# Mutations in a nanobody against an anti-sigma factor antagonist

The target is an anti-sigma factor antagonist from Actinomycetota.

Target sequence: MPLTTTSTSTADSVVITLVGDLDAAGAPILADDVERALQRDVKRLVLDLNELNYLSSAGLRQLVYAQQKMNDDVQIVLVGANTRVAQTIRLVGFDQSVVMTDQLPE

Starting nanobody sequence: QVQLVESGGGLVQPGGSLRLSCAASGFILDFFGMIWVRQAPGKGPEWIAYINMDGEIYRDDSTKGRFTISRDNAKNTLYLQMTSLKPEDTALYYCARVLDPNFKREYRGPGTQVTVSS

Backbone model:
């Protein structure tokens, strides 16, 4: 399923909701969304993964790229990864660079 | 858990060569930017070489091309090939996983000592 995204903003956060598959085709879509989000001087980037079905190696590289491009004071939060997606993130060791949770921040 | 363990340091004569290794565990090396840093006694840390996720290599001019970073993804290991070693290269050498574009270190190893002396 092709990736679709939507974005919402709060005072110090951007929430990007990912629906479908984050793969090689989806990676540039997410990259554009993250670049736009970081034009605002946010403290937190939230990726809502509740409707993300699949995460490929190329998609995961894009998540790591997003983290690497940020200032070290920007927190990345991954919300609602399914079991397979979460295991992939942990296998690569990316879970140690981000906050993973089941609940969207208020 | 992320671990980085350096090896290959030791005592070497001026003009000599060494290859440092950095064995990574708890993460897959080529998904991250990796850096070699050295620190001589009483001095601040000095970055030496960086390899990004795409395999692009950046070197600090201070070593004048004598040091080359590489990685072996099958062994999950980062390398620093050092040639034409000089006494001023004496330092603790460590590898690190990079946190942001300013090379702030997210995780680092304990380092391996390189001593260049007659």
């Amino acid at each position: 399923m092709p990736l679709t995204t939507t974005s919402t903003s709060t005072a110090d956060s951007v929430v990007i909701t990912l629906v479908g598959d984050l793969d090689a085709a989806g990676a540039p879509i997410l990259a554009d969304d993250v670049e736009r989000a970081l034009q605002r001087d946010v403290k937190r980037l939230v990726l809502d993964l509740n409707e993300l079905n699949y995460l490929s190696s190329a998609g995961l590289r894009q998540l790591v790229y997003a983290q690497q491009k940020m200032n070290d004071d920007v927190q990345i939060v991954l919300v609602g990864a399914n079991t397979r997606v979460a295991q992939t993130i942990r296998l690569v060791g990316f879970d140690q660079s981000v906050v993973m949770t089941d609940q969207l921040p208020e | 858990q992320v671990q980085l363990v350096e090896s290959g340091g030791g005592l070497v004569q001026p003009g000599g060569s060494l290859r440092l290794s950095c064995a990574a565990s708890g993460f897959i090396l080529d998904f991250f930017g990796m850096i070699w840093v050295r620190q001589a006694p009483g001095k601040g840390p000095e970055w030496i070489a960086y390899i990004n996720m795409d395999g692009e290599i950046y070197r600090d001019d201070s070593t004048k091309g004598r040091f080359t970073i590489s990685r072996d993804n099958a062994k999950n290991t980062l390398y620093l090939q050092m040639t034409s070693l000089k006494p001023e290269d004496t330092a603790l050498y460590y590898c690190a996983r990079v946190l942001d574009p300013n090379f702030k270190r997210e995780y680092r190893g304990p380092g391996t000592q390189v001593t260049v002396s007659s």

All structures and binding changes described here are computational predictions rather than experimental observations.

## P101→L

The first design replaces P101 in the nanobody's CDR3 loop with leucine (numbering is sequential along each chain). The proline rests against target K69. The predicted effect of P101→L on binding is negative. The variant cannot be placed reliably on the target, so the cause is uncertain, although the starting loop may depend on proline's rigidity. The starting design is kept.

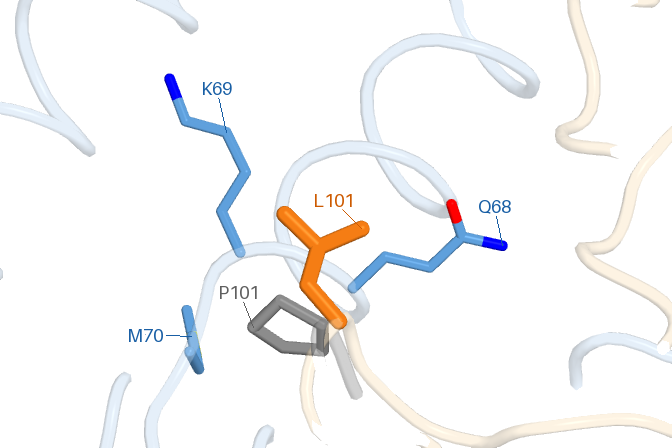
P101→L near target Q68, K69 and M70, with the old side chain in gray, the new one in orange and target residues in blue. Dashes in these pictures mark polar contacts in a single prediction; the discussion ignores those that don't recur across predictions.

## F31→G

F31→G removes a CDR1 ring that lies against the target's helical residues L60, R61 and V92. For this variant, binding to the target is predicted to deteriorate sharply, and the mutation is dropped. No dependable arrangement of the complex emerges. Glycine plausibly leaves a largely nonpolar surface uncovered and may also loosen the loop.

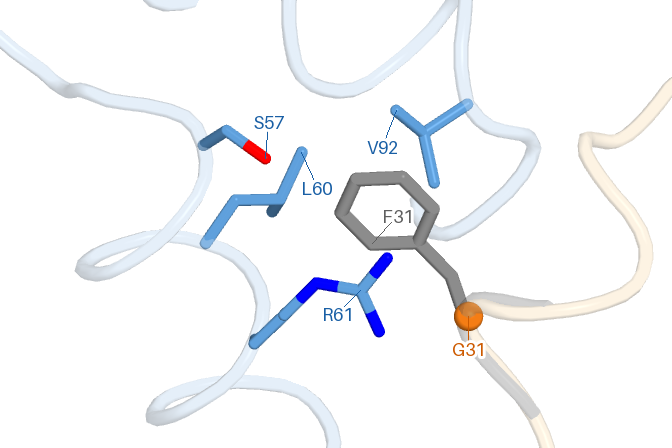
F31→G, with the variant superimposed on the earlier design's pose, beside target S57, L60, R61 and V92.

## D54→L and K104→N

This design combines D54→L in CDR2 with K104→N in CDR3. D54 has no persistent target contact, whereas K104 touches target D72 and forms a salt bridge with it. Carrying both mutations, the modelled complex appears less stable than the starting one, and neither is kept. Its geometry is uncertain. Losing the charge pair could matter, but the two mutations cannot be separated.

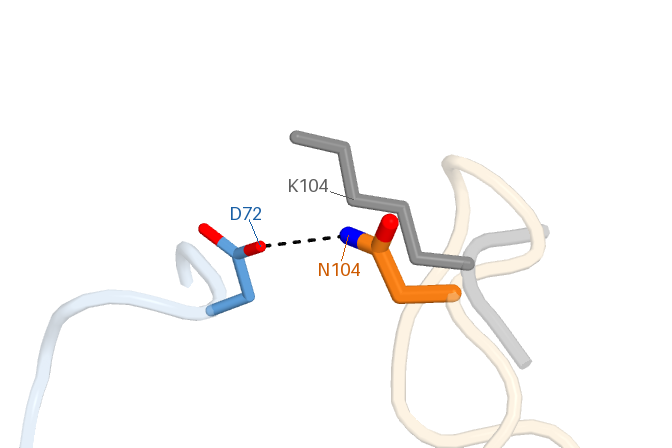
K104→N beside target D72.

## V98→W and P101→R

V98→W and P101→R both enlarge CDR3 residues. The backbone of V98 hydrogen-bonds to target Q68, and P101 touches target K69. The computed effect of the pair on binding is strongly negative. With no trustworthy placement of the variant, crowding and a change in loop shape are only possible explanations. The starting sequence remains the best design so far.

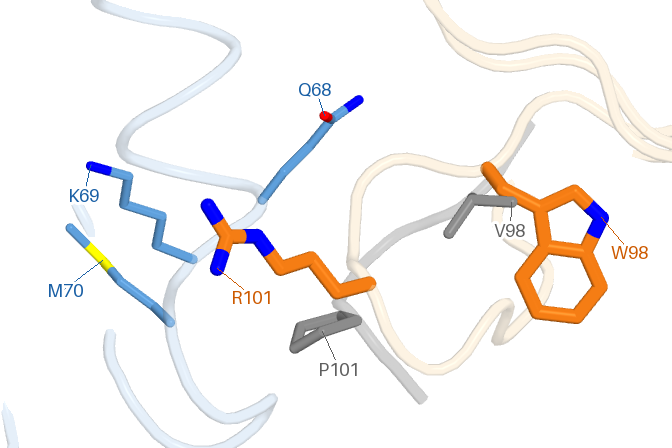
V98→W and P101→R with target Q68, K69 and M70.

## F27→Q

F27→Q puts a polar amide in place of a CDR1 ring that only grazes target V92 and G93. For this variant, predicted binding persists essentially unchanged. The glutamine brushes the same residues and target L91, suggesting a peripheral position where the ring contributes little. The mutation is not carried forward.

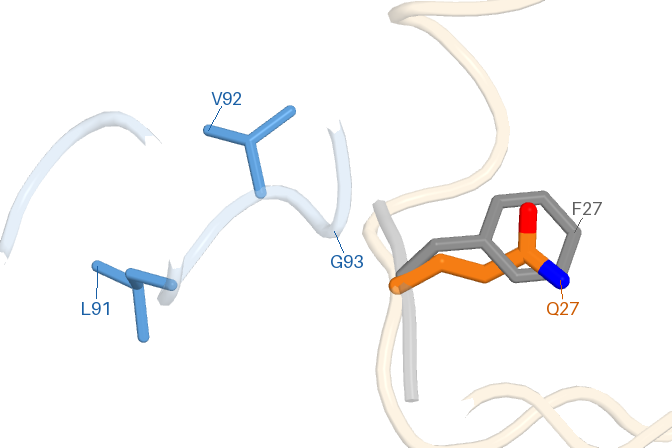
F27→Q beside target L91, V92 and G93.

## L99→K and D100→N

L99→K and D100→N alter the part of CDR3 facing D72, in a target loop. L99 leans on that aspartate, and D100 holds a like charge close to it. Carrying these mutations, the modelled complex appears more stable than the best design so far, and both are adopted.

N100 now hydrogen-bonds to target D72 and K99 lies against target Q67, while the backbone bond from binder V98 to target Q68 is lost. Exchanging charge repulsion for a hydrogen bond is a likely benefit, though neither mutation is tested alone.

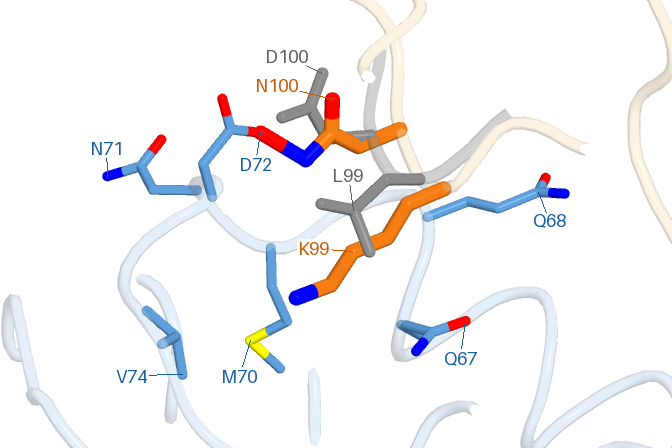
L99→K and D100→N among target Q67, Q68, M70, N71, D72 and V74.

## E106→D

E106→D shortens a CDR3 side chain that hydrogen-bonds to S97 in a target helix. The predicted effect on binding is negative, so glutamate stays. Aspartate preserves the hydrogen bond, and binder D30 even gains a salt bridge to target R61. These contacts do not explain the decline.

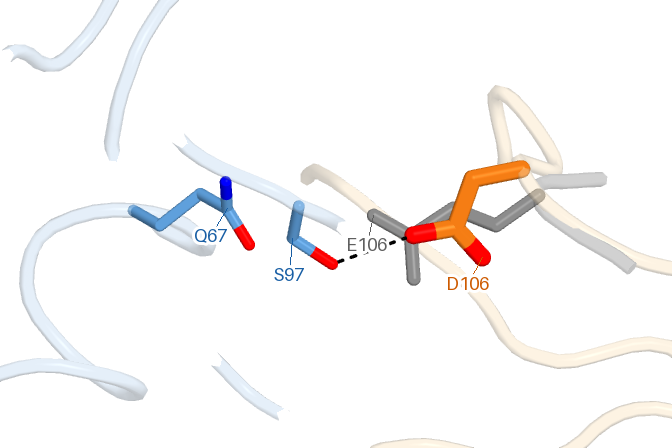
E106→D with target Q67 and S97.

## P101→L alongside K99 and N100

P101→L is now made in the loop containing K99 and N100, where the proline touches target Q68. For this variant, binding to the target is predicted to improve greatly, and it becomes the best design so far.

L101 forms a backbone-to-backbone hydrogen bond with target Q68, and binder N102 gains a hydrogen bond to target D72. Unlike proline, leucine has a backbone NH to donate and allows more conformations. Since the same mutation is unfavorable in the starting design, the altered neighbors probably let the loop exploit these properties.

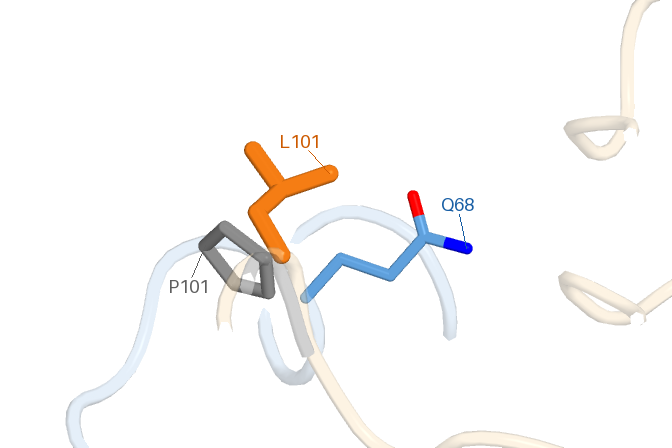
P101→L beside target Q68.

## Y50→H

Y50→H changes a CDR2 residue that makes no lasting contact with the target. Carrying it, the modelled complex appears about as stable as the best design so far. Histidine also finds no regular partner, which probably explains the tolerance. Tyrosine is retained.

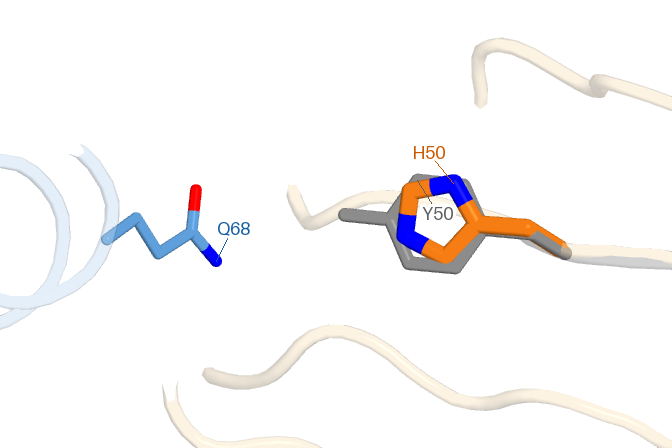
Y50→H with target Q68.

## K104→P

K104→P replaces a CDR3 lysine that rests on target D72 and hydrogen-bonds to its backbone. The computed effect on binding is negative, and lysine stays.

Proline still touches target D72 but lacks the hydrogen bond. Elsewhere, binder N100 loses its bond to that aspartate and binder L101 its backbone bond to target Q68. New contacts, including a salt bridge from binder K99 to target D72, apparently do not compensate. Proline may force the loop into a less suitable shape.

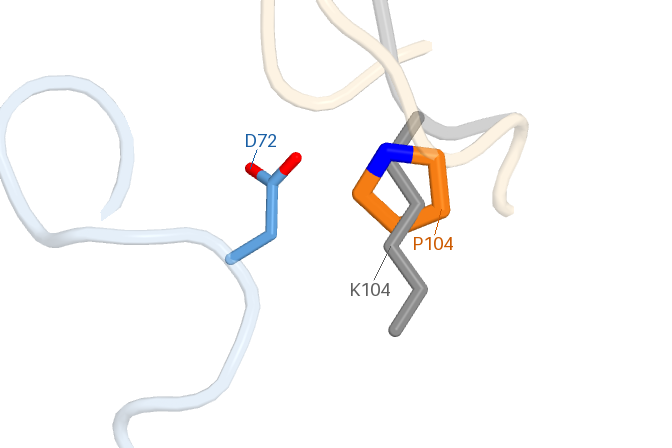
K104→P beside target D72.

## E106→Y

E106→Y introduces an aromatic ring where the binder's glutamate touches and hydrogen-bonds to target S97. For this variant, binding is expected to remain about the same. Tyrosine makes no consistent target contact, while binder residues 99 to 101 rearrange their contacts with target Q67, Q68 and D72. The bond to target S97 thus seems dispensable here, perhaps offset by those shifts. The mutation is not retained.

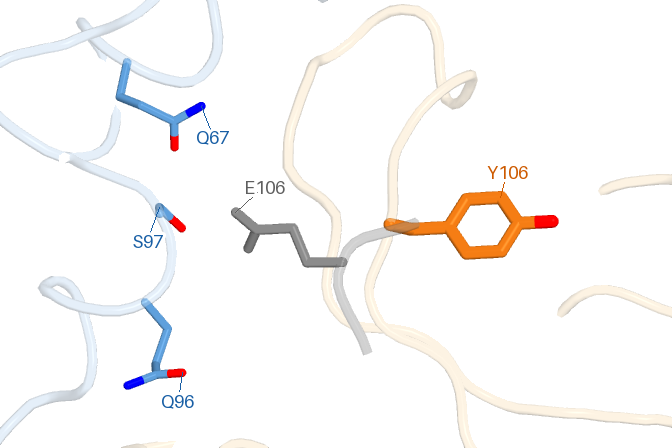
E106→Y with target Q67, Q96 and S97.

## R97→S

R97→S shortens a CDR3 residue that hydrogen-bonds to target S97 and to the backbone of target G93. Carrying this mutation, the modelled complex appears far less stable than the best design so far, and arginine is kept. No reliable binding geometry is found. Serine is presumably too short to reach the partners that arginine's long side chain and branched tip can bridge.

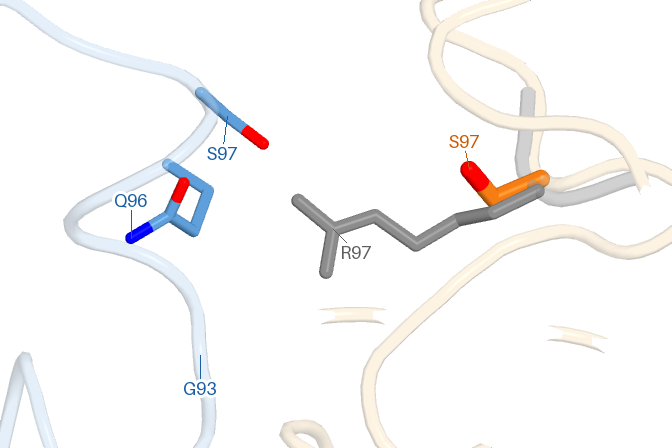
Binder R97→S with target G93, Q96 and S97.

## F32→H

F32→H places a polar ring in CDR1, where phenylalanine meets the hydrophobic target residues V64, V92 and F94. The predicted effect on binding is neutral, and F32 stays.

Histidine hydrogen-bonds to the backbone of target V92. Binder G26 and R97 gain bonds to target Q96, while R97 and Y107 lose theirs to the target backbone. The new polar contacts may roughly balance what is given up.

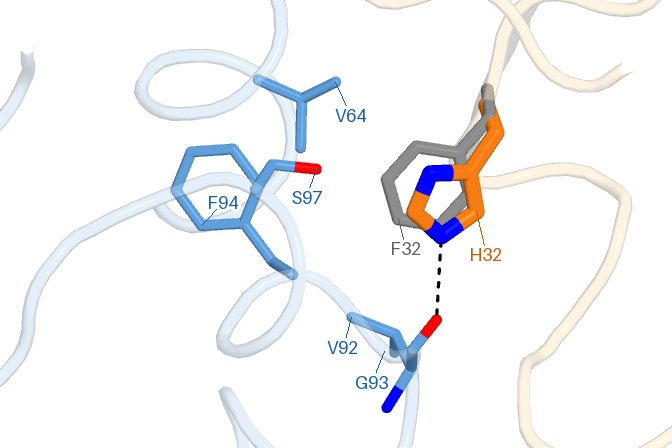
F32→H among target V64, V92, G93, F94 and S97.

## F32→L and D54→L

This design pairs F32→L with D54→L. F32 covers target V64, V92 and F94, and D54 by now forms a salt bridge to target R61 and a hydrogen bond to target Y65. For this variant, predicted binding deteriorates severely, and both mutations are discarded.

L32 reaches only target V64, L54 scarcely meets target R61, and binder V2 and Y107 lose their hold on target Q96. Despite new hydrogen bonds from binder Y50 and R97, reduced nonpolar coverage, the loss of D54's polar contacts, or both could be responsible.

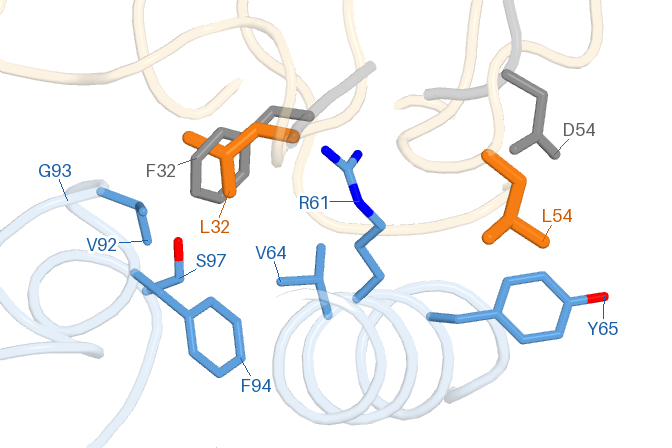
F32→L and D54→L with target residues including R61, V64, Y65, V92 and F94.

## F31→L and Y107→N

F31→L and Y107→N remove aromatic rings from CDR1 and CDR3. F31 contacts target L60, R61 and V92, while Y107 lies against target Q96 and hydrogen-bonds to its backbone and side chain. Carrying both mutations, the modelled complex appears much less stable than the best design so far, so neither is kept.

L31 retains only target V92, N107 hardly reaches target Q96, and binder D30 and F32 also lose contacts. The smaller side chains probably cover the target poorly, though their separate costs are unknown.

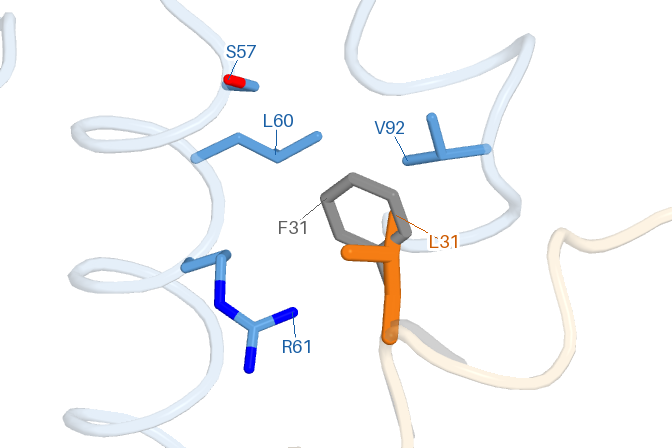
F31→L with target S57, L60, R61 and V92.

## N102→G

N102→G deletes a CDR3 side chain at a position that hydrogen-bonds to target D72. The computed effect on binding is negative, and asparagine remains. Glycine makes no sustained target contact, so the lost bond, possibly with added loop flexibility, is the likely cause.

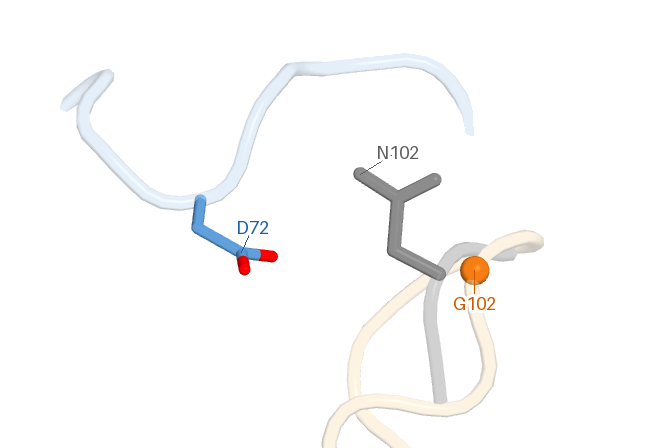
N102→G beside target D72.

## E106→M

E106→M substitutes a nonpolar chain for the glutamate that touches and hydrogen-bonds to target S97. For this variant, binding is predicted to deteriorate, and E106 is kept.

Methionine has no stable target partner. Binder K99 gains contacts, but N100 loses its bond to target D72 and L101 its backbone bond to target Q68. Because tyrosine gives up target S97 without penalty and preserves the L101 bond, the loop rearrangement may matter more here, although it cannot account for the aspartate result.

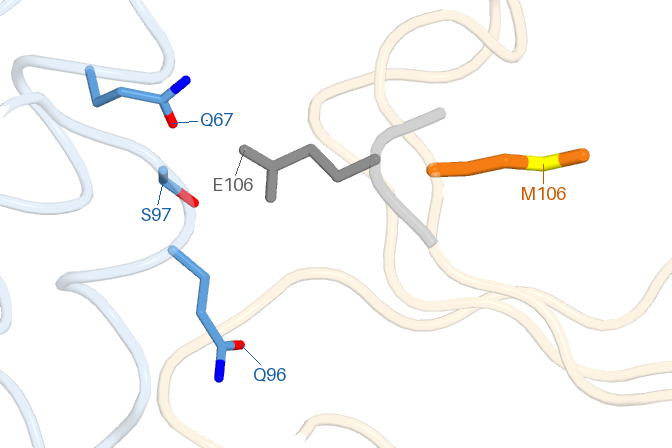
E106→M with target Q67, Q96 and S97.

## M53→L

M53→L changes a CDR2 residue that lies along target R61, V64, Y65 and Q68, with its backbone hydrogen-bonded to that arginine. Carrying this mutation, the modelled complex appears more stable than the best design so far, and leucine is adopted.

L53 stays against target R61, V64 and Y65. Target Q68 now hydrogen-bonds to binder Y50 and N52 and touches binder L101, while binder D54 loses its bond to target Y65. The shorter, branched leucine may cover the helix while freeing the glutamine for polar partners.

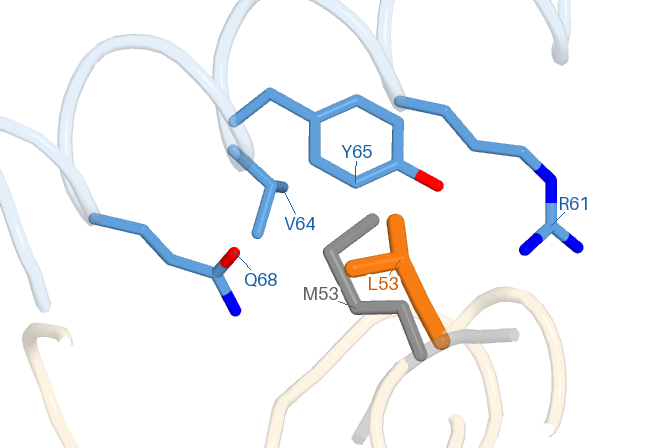
M53→L with target R61, V64, Y65 and Q68.

## The design with M53→L, L99→K, D100→N and P101→L

The best design overall carries these four mutations and is predicted to bind far better than the starting nanobody, with a confidently modelled interface.

Final sequence: QVQLVESGGGLVQPGGSLRLSCAASGFILDFFGMIWVRQAPGKGPEWIAYINLDGEIYRDDSTKGRFTISRDNAKNTLYLQMTSLKPEDTALYYCARVKNLNFKREYRGPGTQVTVSS

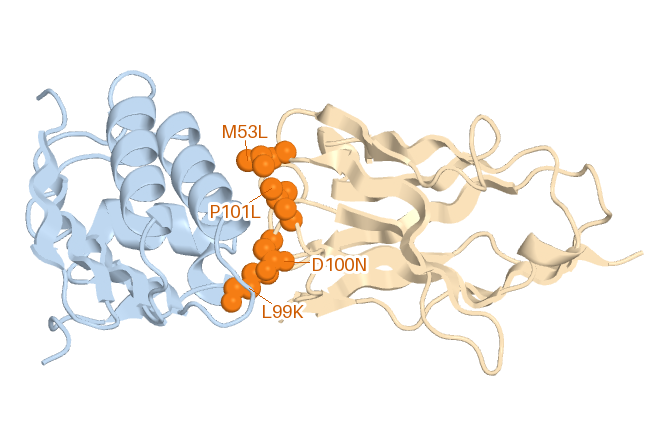
The whole final complex, with the target in pale blue, the binder in pale orange and side chains that differ from the start as orange spheres.

Against the target's helical surface around L60, R61, V64, Y65, V92 and F94, the predictions favor hydrophobic binder residues: phenylalanine at 31, a ring at 32, where histidine is tolerated, and leucine at 53. Near target G93, Q96 and S97, they favor the long hydrogen-bond donor R97, with binder Y107 also in contact. Glutamate or tyrosine at binder position 106 fares better than aspartate or methionine, for reasons that remain unclear.

Around target Q67, Q68 and D72, the predictions favor a CDR3 that offers hydrogen bonds without a competing negative charge: K99 and N100 together, supported by N102 and K104. Leucine at 101 adds a backbone bond in this setting, but is unfavorable in the starting loop. The changes to avoid in the binder, according to the predictions, are stripping the side chains from F31, R97 or N102, placing proline at 104, and the pairs F31→L with Y107→N, F32→L with D54→L, D54→L with K104→N, and V98→W with P101→R.